# Nanobody design against Lysobacter NapD

A glutamate stands out on one strand of the chaperone NapD from Lysobacter, a negative charge beside a patch of leucine and isoleucine side chains. This mostly β-strand surface is the site for a 114-residue nanobody. All structures and binding outcomes here are computed, not measured, and may be mistaken.

Target, possibly a single domain of the protein: MTAVAANAELHIASFVVQHRPEAALAMTAKIRESGDMELARAGEFRSIVLCECENQYAILDRIDALRAVPGVLNVALVYHHAEPREALKSPMPVAPALDANDHGVAP

Starting nanobody: DVQLQESGGGLVQAGGSLRLSCAASGSDLSNLLVGWWRQAPGKEREFVARILGASRIYLADSVKGRFTISIDSAENTLALQMNRLKPEDTAVYYCFALEIFMYWGQGTQVTVSS

Predicted complex (target, then binder):
Amino acid sequence: MTAVAANAELHIASFVVQHRPEAALAMTAKIRESGDMELARAGEFRSIVLCECENQYAILDRIDALRAVPGVLNVALVYHHAEPREALKSPMPVAPALDANDHGVAP
Amino acid sequence: DVQLQESGGGLVQAGGSLRLSCAASGSDLSNLLVGWWRQAPGKEREFVARILGASRIYLADSVKGRFTISIDSAENTLALQMNRLKPEDTAVYYCFALEIFMYWGQGTQVTVSS
């Protein structure tokens, strides 16, 4: 909605990365150099990666970057939430949304 | 699964301070994306603050300079220090944590009177 498109959206995502064990070092290095990803859980064959980016294209770029690591077999987007950054400064729409315990069942 | 329990809400005069806590079990908060949302009556939920990997902090513009977010790794708790509170900060505050899925606490009421 906000036409102040110069302002980034705020995107939060979780990825499940399936990988061979030998990919872990390179994958971890890629995560650390991005500055917007975090290795939430490291596994021998599956890892959980979190991403906090300013737009949808950055999320896609991060997925592609992880897929390109030798030994990474798959990157699946599991959770994704986006909202305009400017919504935090502007008057909010006056409408009941959800209470926190009712904004959905576990994904 | 991650389980979250908020505490520290209450009634406070404008200009006052409150410290919210969120105790977590089931995962180490310092590896996650964790934070606070709030919802005032008749309004949509508003993102307040979050911290990724215990180090990368984002605060909403409406609370910058007044609120501080932090993790106590030893206690596995997330804290929100709220200073110079205003009536528009009145809301139910919810702790959240993202691992594979998003997890939410039950909420704690903060009321700021004029």

Numbering runs sequentially along each chain and follows no antibody scheme. Changes are always in the nanobody. Each mutant is built on the current lead, initially the starting design, and compared with it.

## 1. G53P/L98Y

With G53P/L98Y, predicted binding is much weaker. In the lead, CDR3 residue L98 nestles against NapD's S14, L50 and Y79, while G53 in CDR2 only grazes the target's E38. The mutant has no reliable bound model. Tyrosine may be too large for the leucine's place, or proline may distort CDR2.

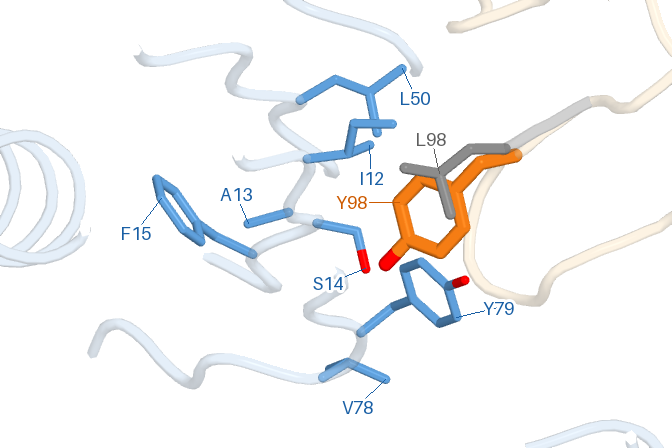
L98Y overlaid on the earlier pose near NapD's S14, L50 and Y79, with the old side chain gray, the new one orange and target residues blue. Dashes in these pictures mark polar contacts in a single prediction; the text goes by what most predictions agree on, which may be fewer bonds.

## 2. Y58D/L98A

Y58D/L98A ranks far worse. The lead's Y58, in CDR2, lies against NapD's L10, R85 and L88 and hydrogen-bonds to R85. Aspartate lacks that ring, and alanine keeps little of L98's hydrophobic surface. Either loss could matter, but the mutant cannot be placed with confidence.

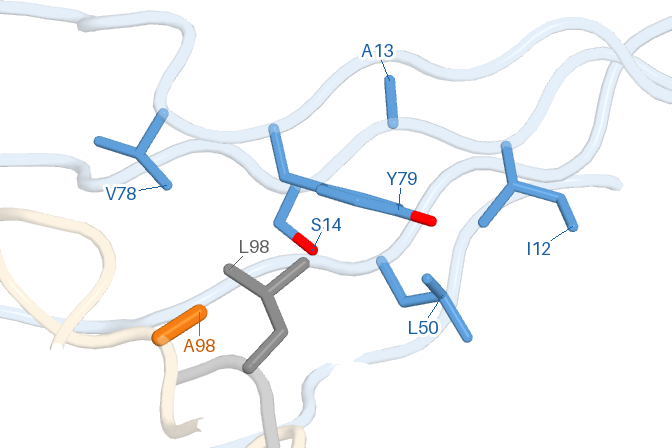
L98A beside the target's S14, L50, V78 and Y79.

## 3. N31V/L98M

The pair N31V/L98M is predicted to be harmful. Valine replaces a CDR1 asparagine that rests on NapD's A40, and methionine keeps position 98 hydrophobic but unbranched. Again the pose is uncertain. Leucine's shape may matter, though valine could also be responsible.

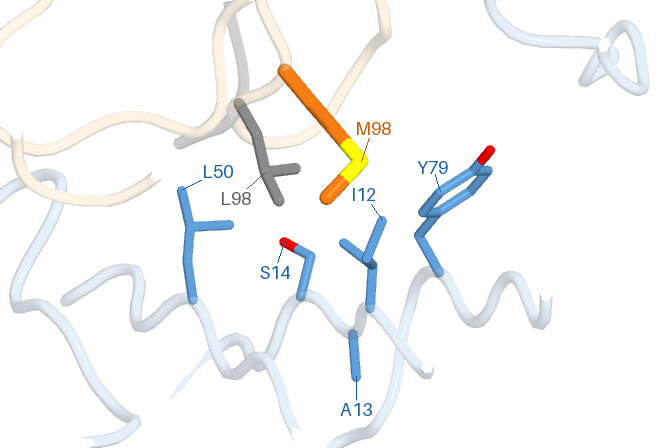
L98M with NapD's I12, S14, L50 and Y79.

## 4. R56G/L98A

Predicted binding is far weaker for R56G/L98A, and no trustworthy pose emerges. In the lead, CDR2's R56 hydrogen-bonds to the backbone of NapD's G35, touches D36 and forms a salt bridge with E52. Glycine removes that side chain. Every L98 replacement so far accompanies an uncertain pose, which suggests the leucine is an anchor, although it is never changed alone.

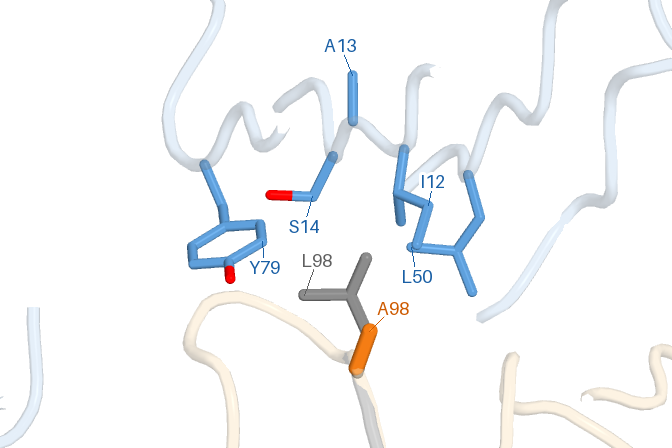
L98A superimposed on the earlier pose, near the target's S14, L50 and Y79.

## 5. R56K/I100L

R56K/I100L ranks better and becomes the current lead. K56 keeps the hydrogen bond to NapD's G35 backbone but gives up D36 and E52. In CDR3, L100 does what isoleucine did, bonding through its backbone to the target's S14 and packing against I48 and V78.

Elsewhere, the nanobody's E44, F47 and W104 pick up NapD's S90, E83 and A106, respectively. The benefit may come from a subtly better overall fit, since neither changed residue adds a contact.

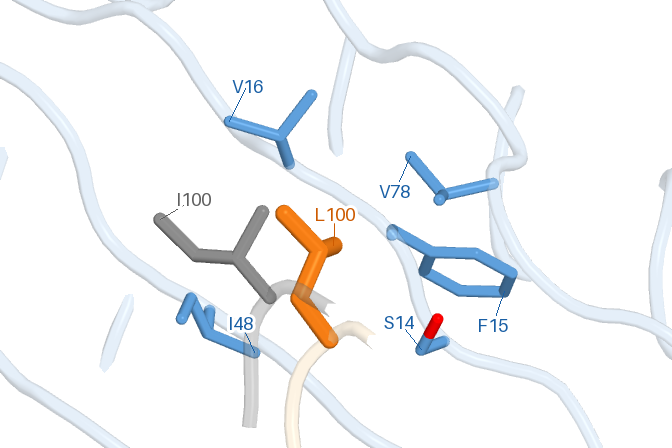
I100L alongside NapD's S14, V16, I48 and V78.

## 6. N31K/L100I

N31K/L100I is predicted to be harmful. K31 only skims the target's E38, L39, A40 and L50, where asparagine sat against A40, and the nanobody's E44 leaves NapD's S90. I100 keeps the leucine's contacts and adds the target's V16. The long lysine may be a poor fit, or the return to isoleucine may undo the previous gain.

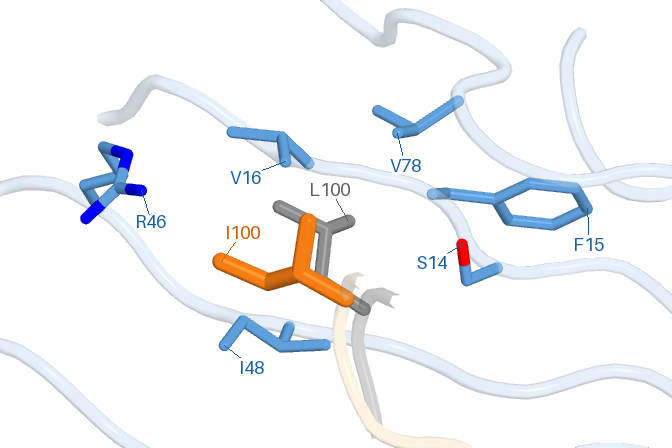
L100I among the target's S14, V16, I48 and V78.

## 7. L52N/G53R

The CDR2 mutant L52N/G53R ranks much worse. The lead's L52 covers NapD's E38 and L50, whereas the mutant has no dependable pose. Asparagine is probably a poor partner for the target's leucine, and arginine may crowd the turn that G53 occupies.

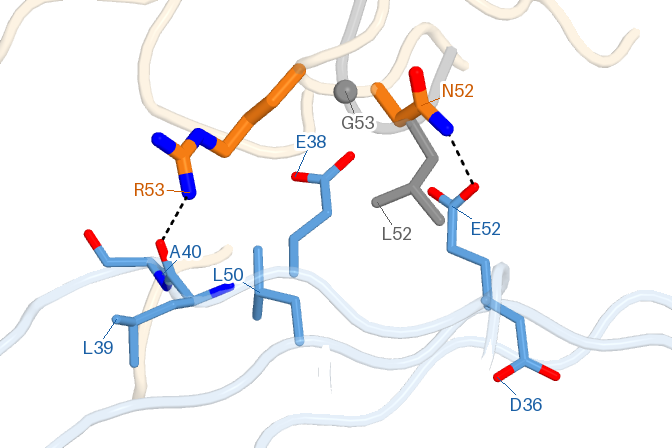
L52N and G53R near NapD's D36, E38, L50 and E52.

## 8. L52M/M102P

With L52M/M102P, predicted binding is stronger, and both changes are carried forward. The nanobody settles differently: M52 keeps NapD's E38 and trades L50 for M37 and E52. P102 in CDR3 rests on the target's Y79, as methionine did. Framework F96 gains the target's I12, while framework E44 loses S90.

Flexible methionine may follow this strand edge better, and proline may stiffen CDR3, but their contributions cannot be separated.

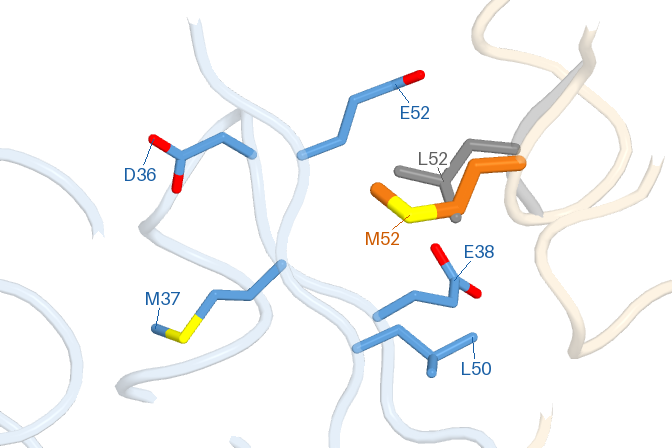
L52M with the target's M37, E38, L50 and E52.

## 9. L33Y/E99F

L33Y/E99F ranks worse. In CDR1, Y33 retains leucine's contact with NapD's I12 and adds packing and a hydrogen bond with E52. In CDR3, F99 lies against the target's A40, R41 and I48 but cannot make the glutamate's salt bridge to R41.

The pose moves, taking the nanobody's R50 off NapD's L10 and I12, and its F47 off E83. Losing the charge pair plausibly outweighs the added packing.

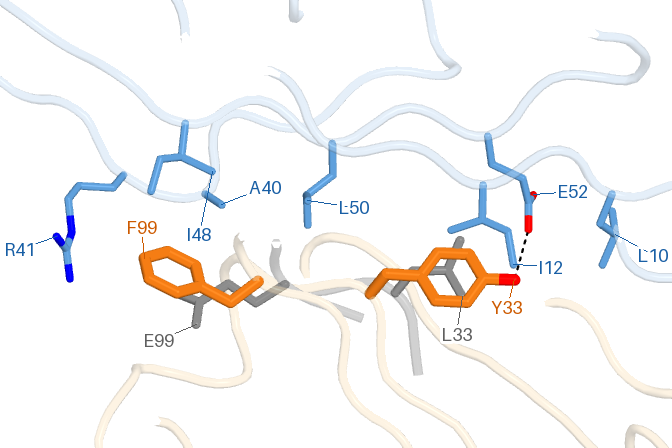
E99F and L33Y with NapD's I12, R41, I48 and E52.

## 10. K56N/L100S

K56N/L100S is predicted to be very harmful. The lead's K56 now hydrogen-bonds to the backbone of NapD's M37, but the shorter N56 loses this and merely brushes the target's E52. S100 keeps the backbone bond to NapD's S14 and the contact with I48, yet no longer reaches V16 or V78.

In the altered pose, the nanobody's S27 bonds to NapD's R41 and its M52 meets L50. These gains apparently cannot repay the lost bond and hydrophobic cover.

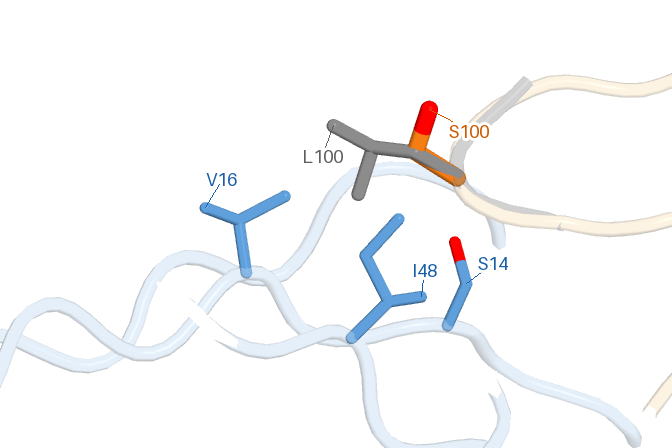
L100S near the target's S14, V16 and I48, with the old nanobody laid onto the new pose.

## 11. M52Y/Y58R

Predicted binding becomes far weaker with M52Y/Y58R. Y52 spreads more widely than methionine and hydrogen-bonds to the backbone of NapD's D36, E38 and L50. R58 exchanges tyrosine's contact with the target's L10 for a salt bridge to E52, but approaches the positive R85.

The nanobody also repositions, and its F47, R50 and F96 lose NapD's E83, L10 and I12, respectively. Repulsion or displacement by the bulky ring may cancel the new bonds.

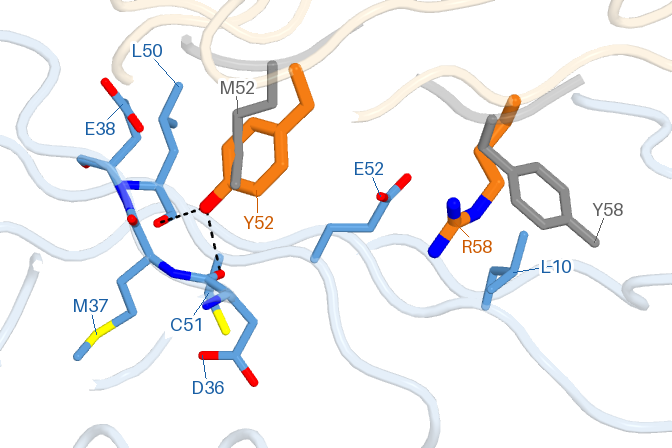
M52Y and Y58R beside NapD's L10, D36, E38, L50 and E52.

## 12. L33M/E99I

L33M/E99I is predicted to be harmful. M33 keeps NapD's I12 and adds E52, while I99 keeps I48 but loses the salt bridge to R41. As the pose shifts, the nanobody's L32 gains the target's A40, but its R50, F96 and L98 lose L10, I12 and S14, respectively. Both hydrophobic replacements of E99 accompany a worse rank, suggesting that its charge matters.

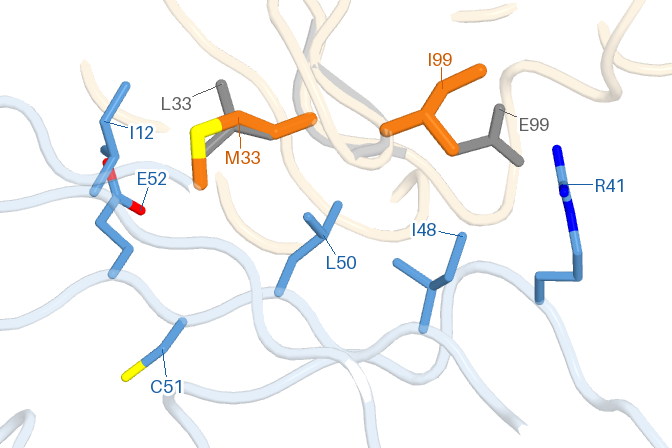
E99I and L33M near the target's I12, R41, I48 and E52, with the old nanobody overlaid on the new pose.

## 13. N31S/L100P

N31S/L100P ranks far worse. S31 replaces packing on NapD's A40 with a hydrogen bond to its backbone, and P100 retains all the leucine's partners. The pose changes, bringing the nanobody's M52 onto the target's L50 and its W104 onto the target's A100. These contacts do not explain the drop, though proline might strain CDR3.

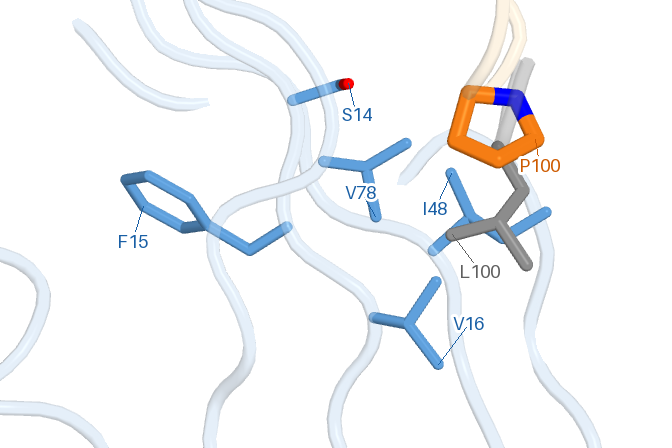
L100P with NapD's S14, V16, I48 and V78.

## 14. M52R/L100I

For M52R/L100I, predicted binding is much weaker. R52 forms a salt bridge with NapD's E38 and touches L50, but leaves M37 and E52. I100 matches the leucine's contacts.

In a shifted pose, the nanobody's N31 loses the target's A40, its R50 moves from L10 to E83, and its F96 moves from I12 to H81. The new charge pair may come at the expense of the surrounding fit.

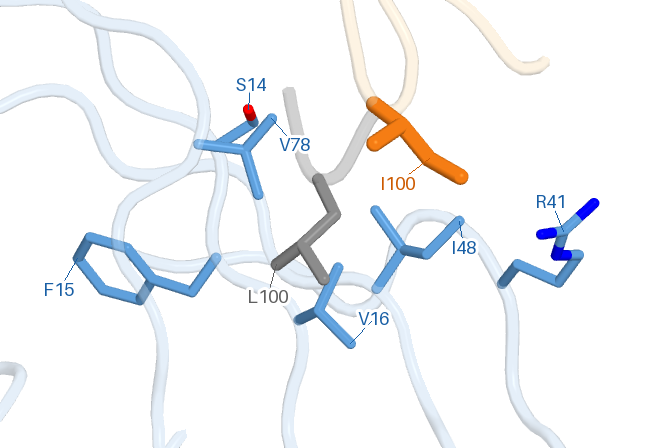
L100I next to the target's S14, V16, I48 and V78.

## 15. N31D/L33V

The CDR1 pair N31D/L33V is predicted to be strongly harmful. D31 loses the contact with NapD's A40 and puts a negative charge near E38, a likely source of repulsion. The smaller V33 still touches the target's I12. The nanobody shifts, and its M52 and F96 lose NapD's M37 and I12, respectively.

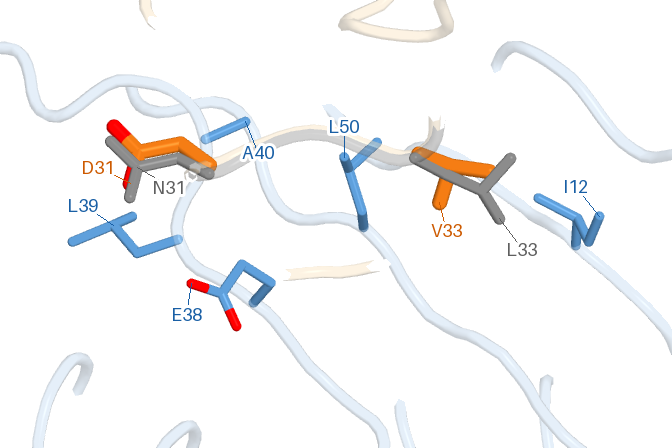
N31D and L33V near NapD's I12, E38 and A40, with the old nanobody superimposed on the new pose.

## 16. Y58M/L100Y

Y58M/L100Y ranks much worse. M58 still touches NapD's L10, and Y100 keeps S14, V16, I48 and V78. The pose shifts and the nanobody's F47 leaves the target's E83. The contacts explain little, though a ring may be too bulky at position 100.

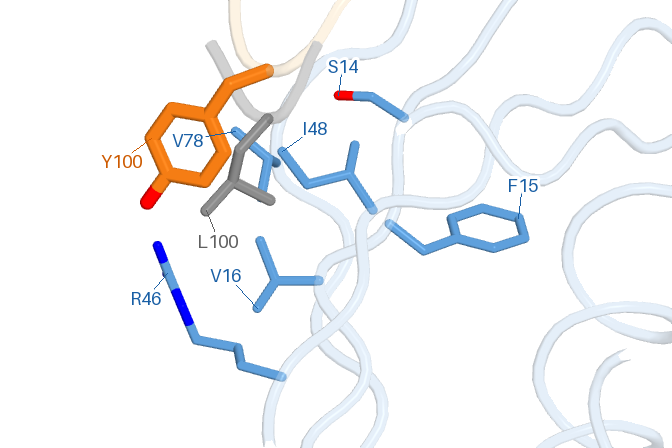
L100Y beside the target's S14, V16, I48 and V78.

## 17. L33Y/Y58G

L33Y/Y58G is predicted to be helpful and becomes the current lead. Y33 again lies against NapD's I12 and E52, with a hydrogen bond suited to that glutamate. G58 gives up the target's L10 and makes no stable contact. Framework W37 gains a hydrogen bond to NapD's E83, and the nanobody's M52 reaches D36. Its R50 loses the target's L10 and I12, and its F96 also leaves I12.

Y33 makes the same contacts as in mutant 9, so E99F may have been the liability there. Alternatively, removing Y58 may let the nanobody sit better.

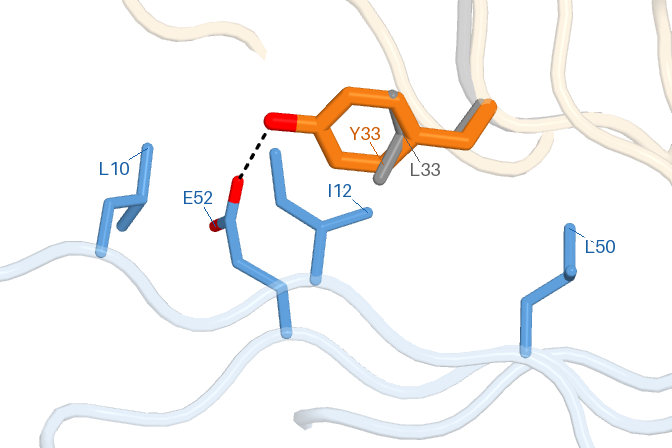
L33Y with NapD's L10, I12, L50 and E52.

## 18. S30R/S55R

S30R/S55R is predicted to be harmless but brings no clear gain, so the lead stays. Neither serine has a lasting target contact, nor does R30 in CDR1. R55 in CDR2 forms a salt bridge with NapD's E38, while the nanobody's K56 switches its own bridge from E38 to E52 and stops packing against G35. The charges seem mainly to swap partners.

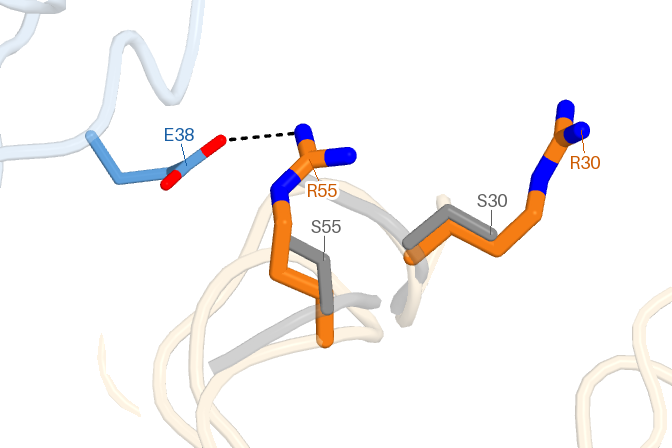
S55R and S30R with the target's E38.

## 19. N31T/L32G

With N31T/L32G, predicted binding is about unchanged, and the lead is kept. T31 touches NapD's A40 more lightly than asparagine, and G32 removes a side chain that only grazed A40 and L50.

The pose shifts: the nanobody's S62 hydrogen-bonds to the target's E86, its E46 nears that same negative charge, and its F47 and K56 lose packing with E83 and G35. This part of CDR1 appears to tolerate some small, neutral residues.

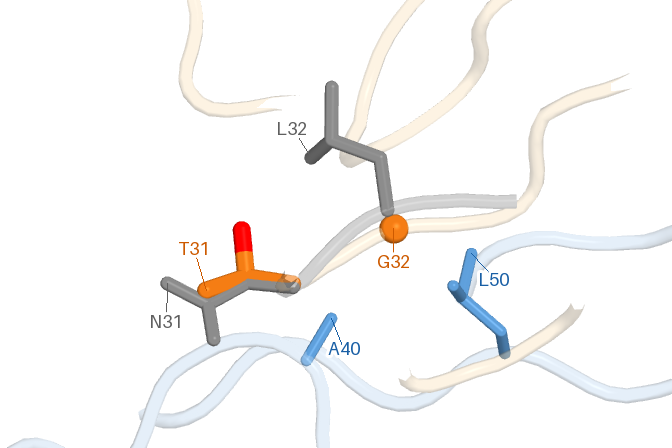
N31T and L32G near NapD's A40 and L50, with the old nanobody laid over the new pose.

## The resulting design

The best design overall is mutant 17, which carries L33Y/L52M/R56K/Y58G/I100L/M102P. It ranks far better than the start and has a confidently predicted interface.

Final nanobody: DVQLQESGGGLVQAGGSLRLSCAASGSDLSNLYVGWWRQAPGKEREFVARIMGASKIGLADSVKGRFTISIDSAENTLALQMNRLKPEDTAVYYCFALELFPYWGQGTQVTVSS

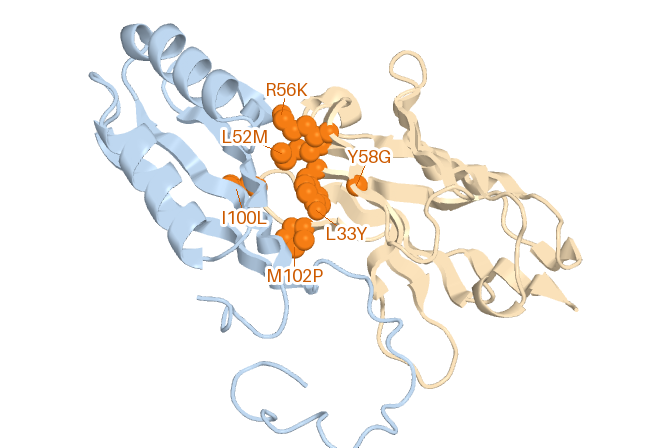
The whole final complex, with NapD pale blue, the nanobody pale orange and side chains that differ from the start as orange spheres.

## What NapD wants from a binder

Because the changes come in pairs, preferences at single positions are inferences. In CDR3, the predictions favor L98 against NapD's S14, L50 and Y79, and an acidic residue at 99 opposite R41. Position 100 favors a medium aliphatic side chain, preferably leucine, covering the target's V16, I48 and V78 while its backbone bonds to S14. The nanobody's F101 and P102 extend this hydrophobic cover over NapD's V78 and Y79.

Around the target's E52, the favored arrangement is a hydrogen bond from Y33 and a salt bridge from the nanobody's R50. Flexible M52 lies along NapD's D36 to E38, and K56 bonds to the M37 backbone and pairs with E38. Framework W37 and F47 meet the target's E83. Position 58 can do without a side chain in this setting, and position 31 appears to suit asparagine or threonine.

The predictions argue against replacing L98, removing the charge at 99, or putting serine, proline or tyrosine at 100. They also disfavor charges at 31, and asparagine, tyrosine or arginine at 52. Extra hydrogen bonds and salt bridges bring no dependable predicted gain when the surrounding fit is disturbed.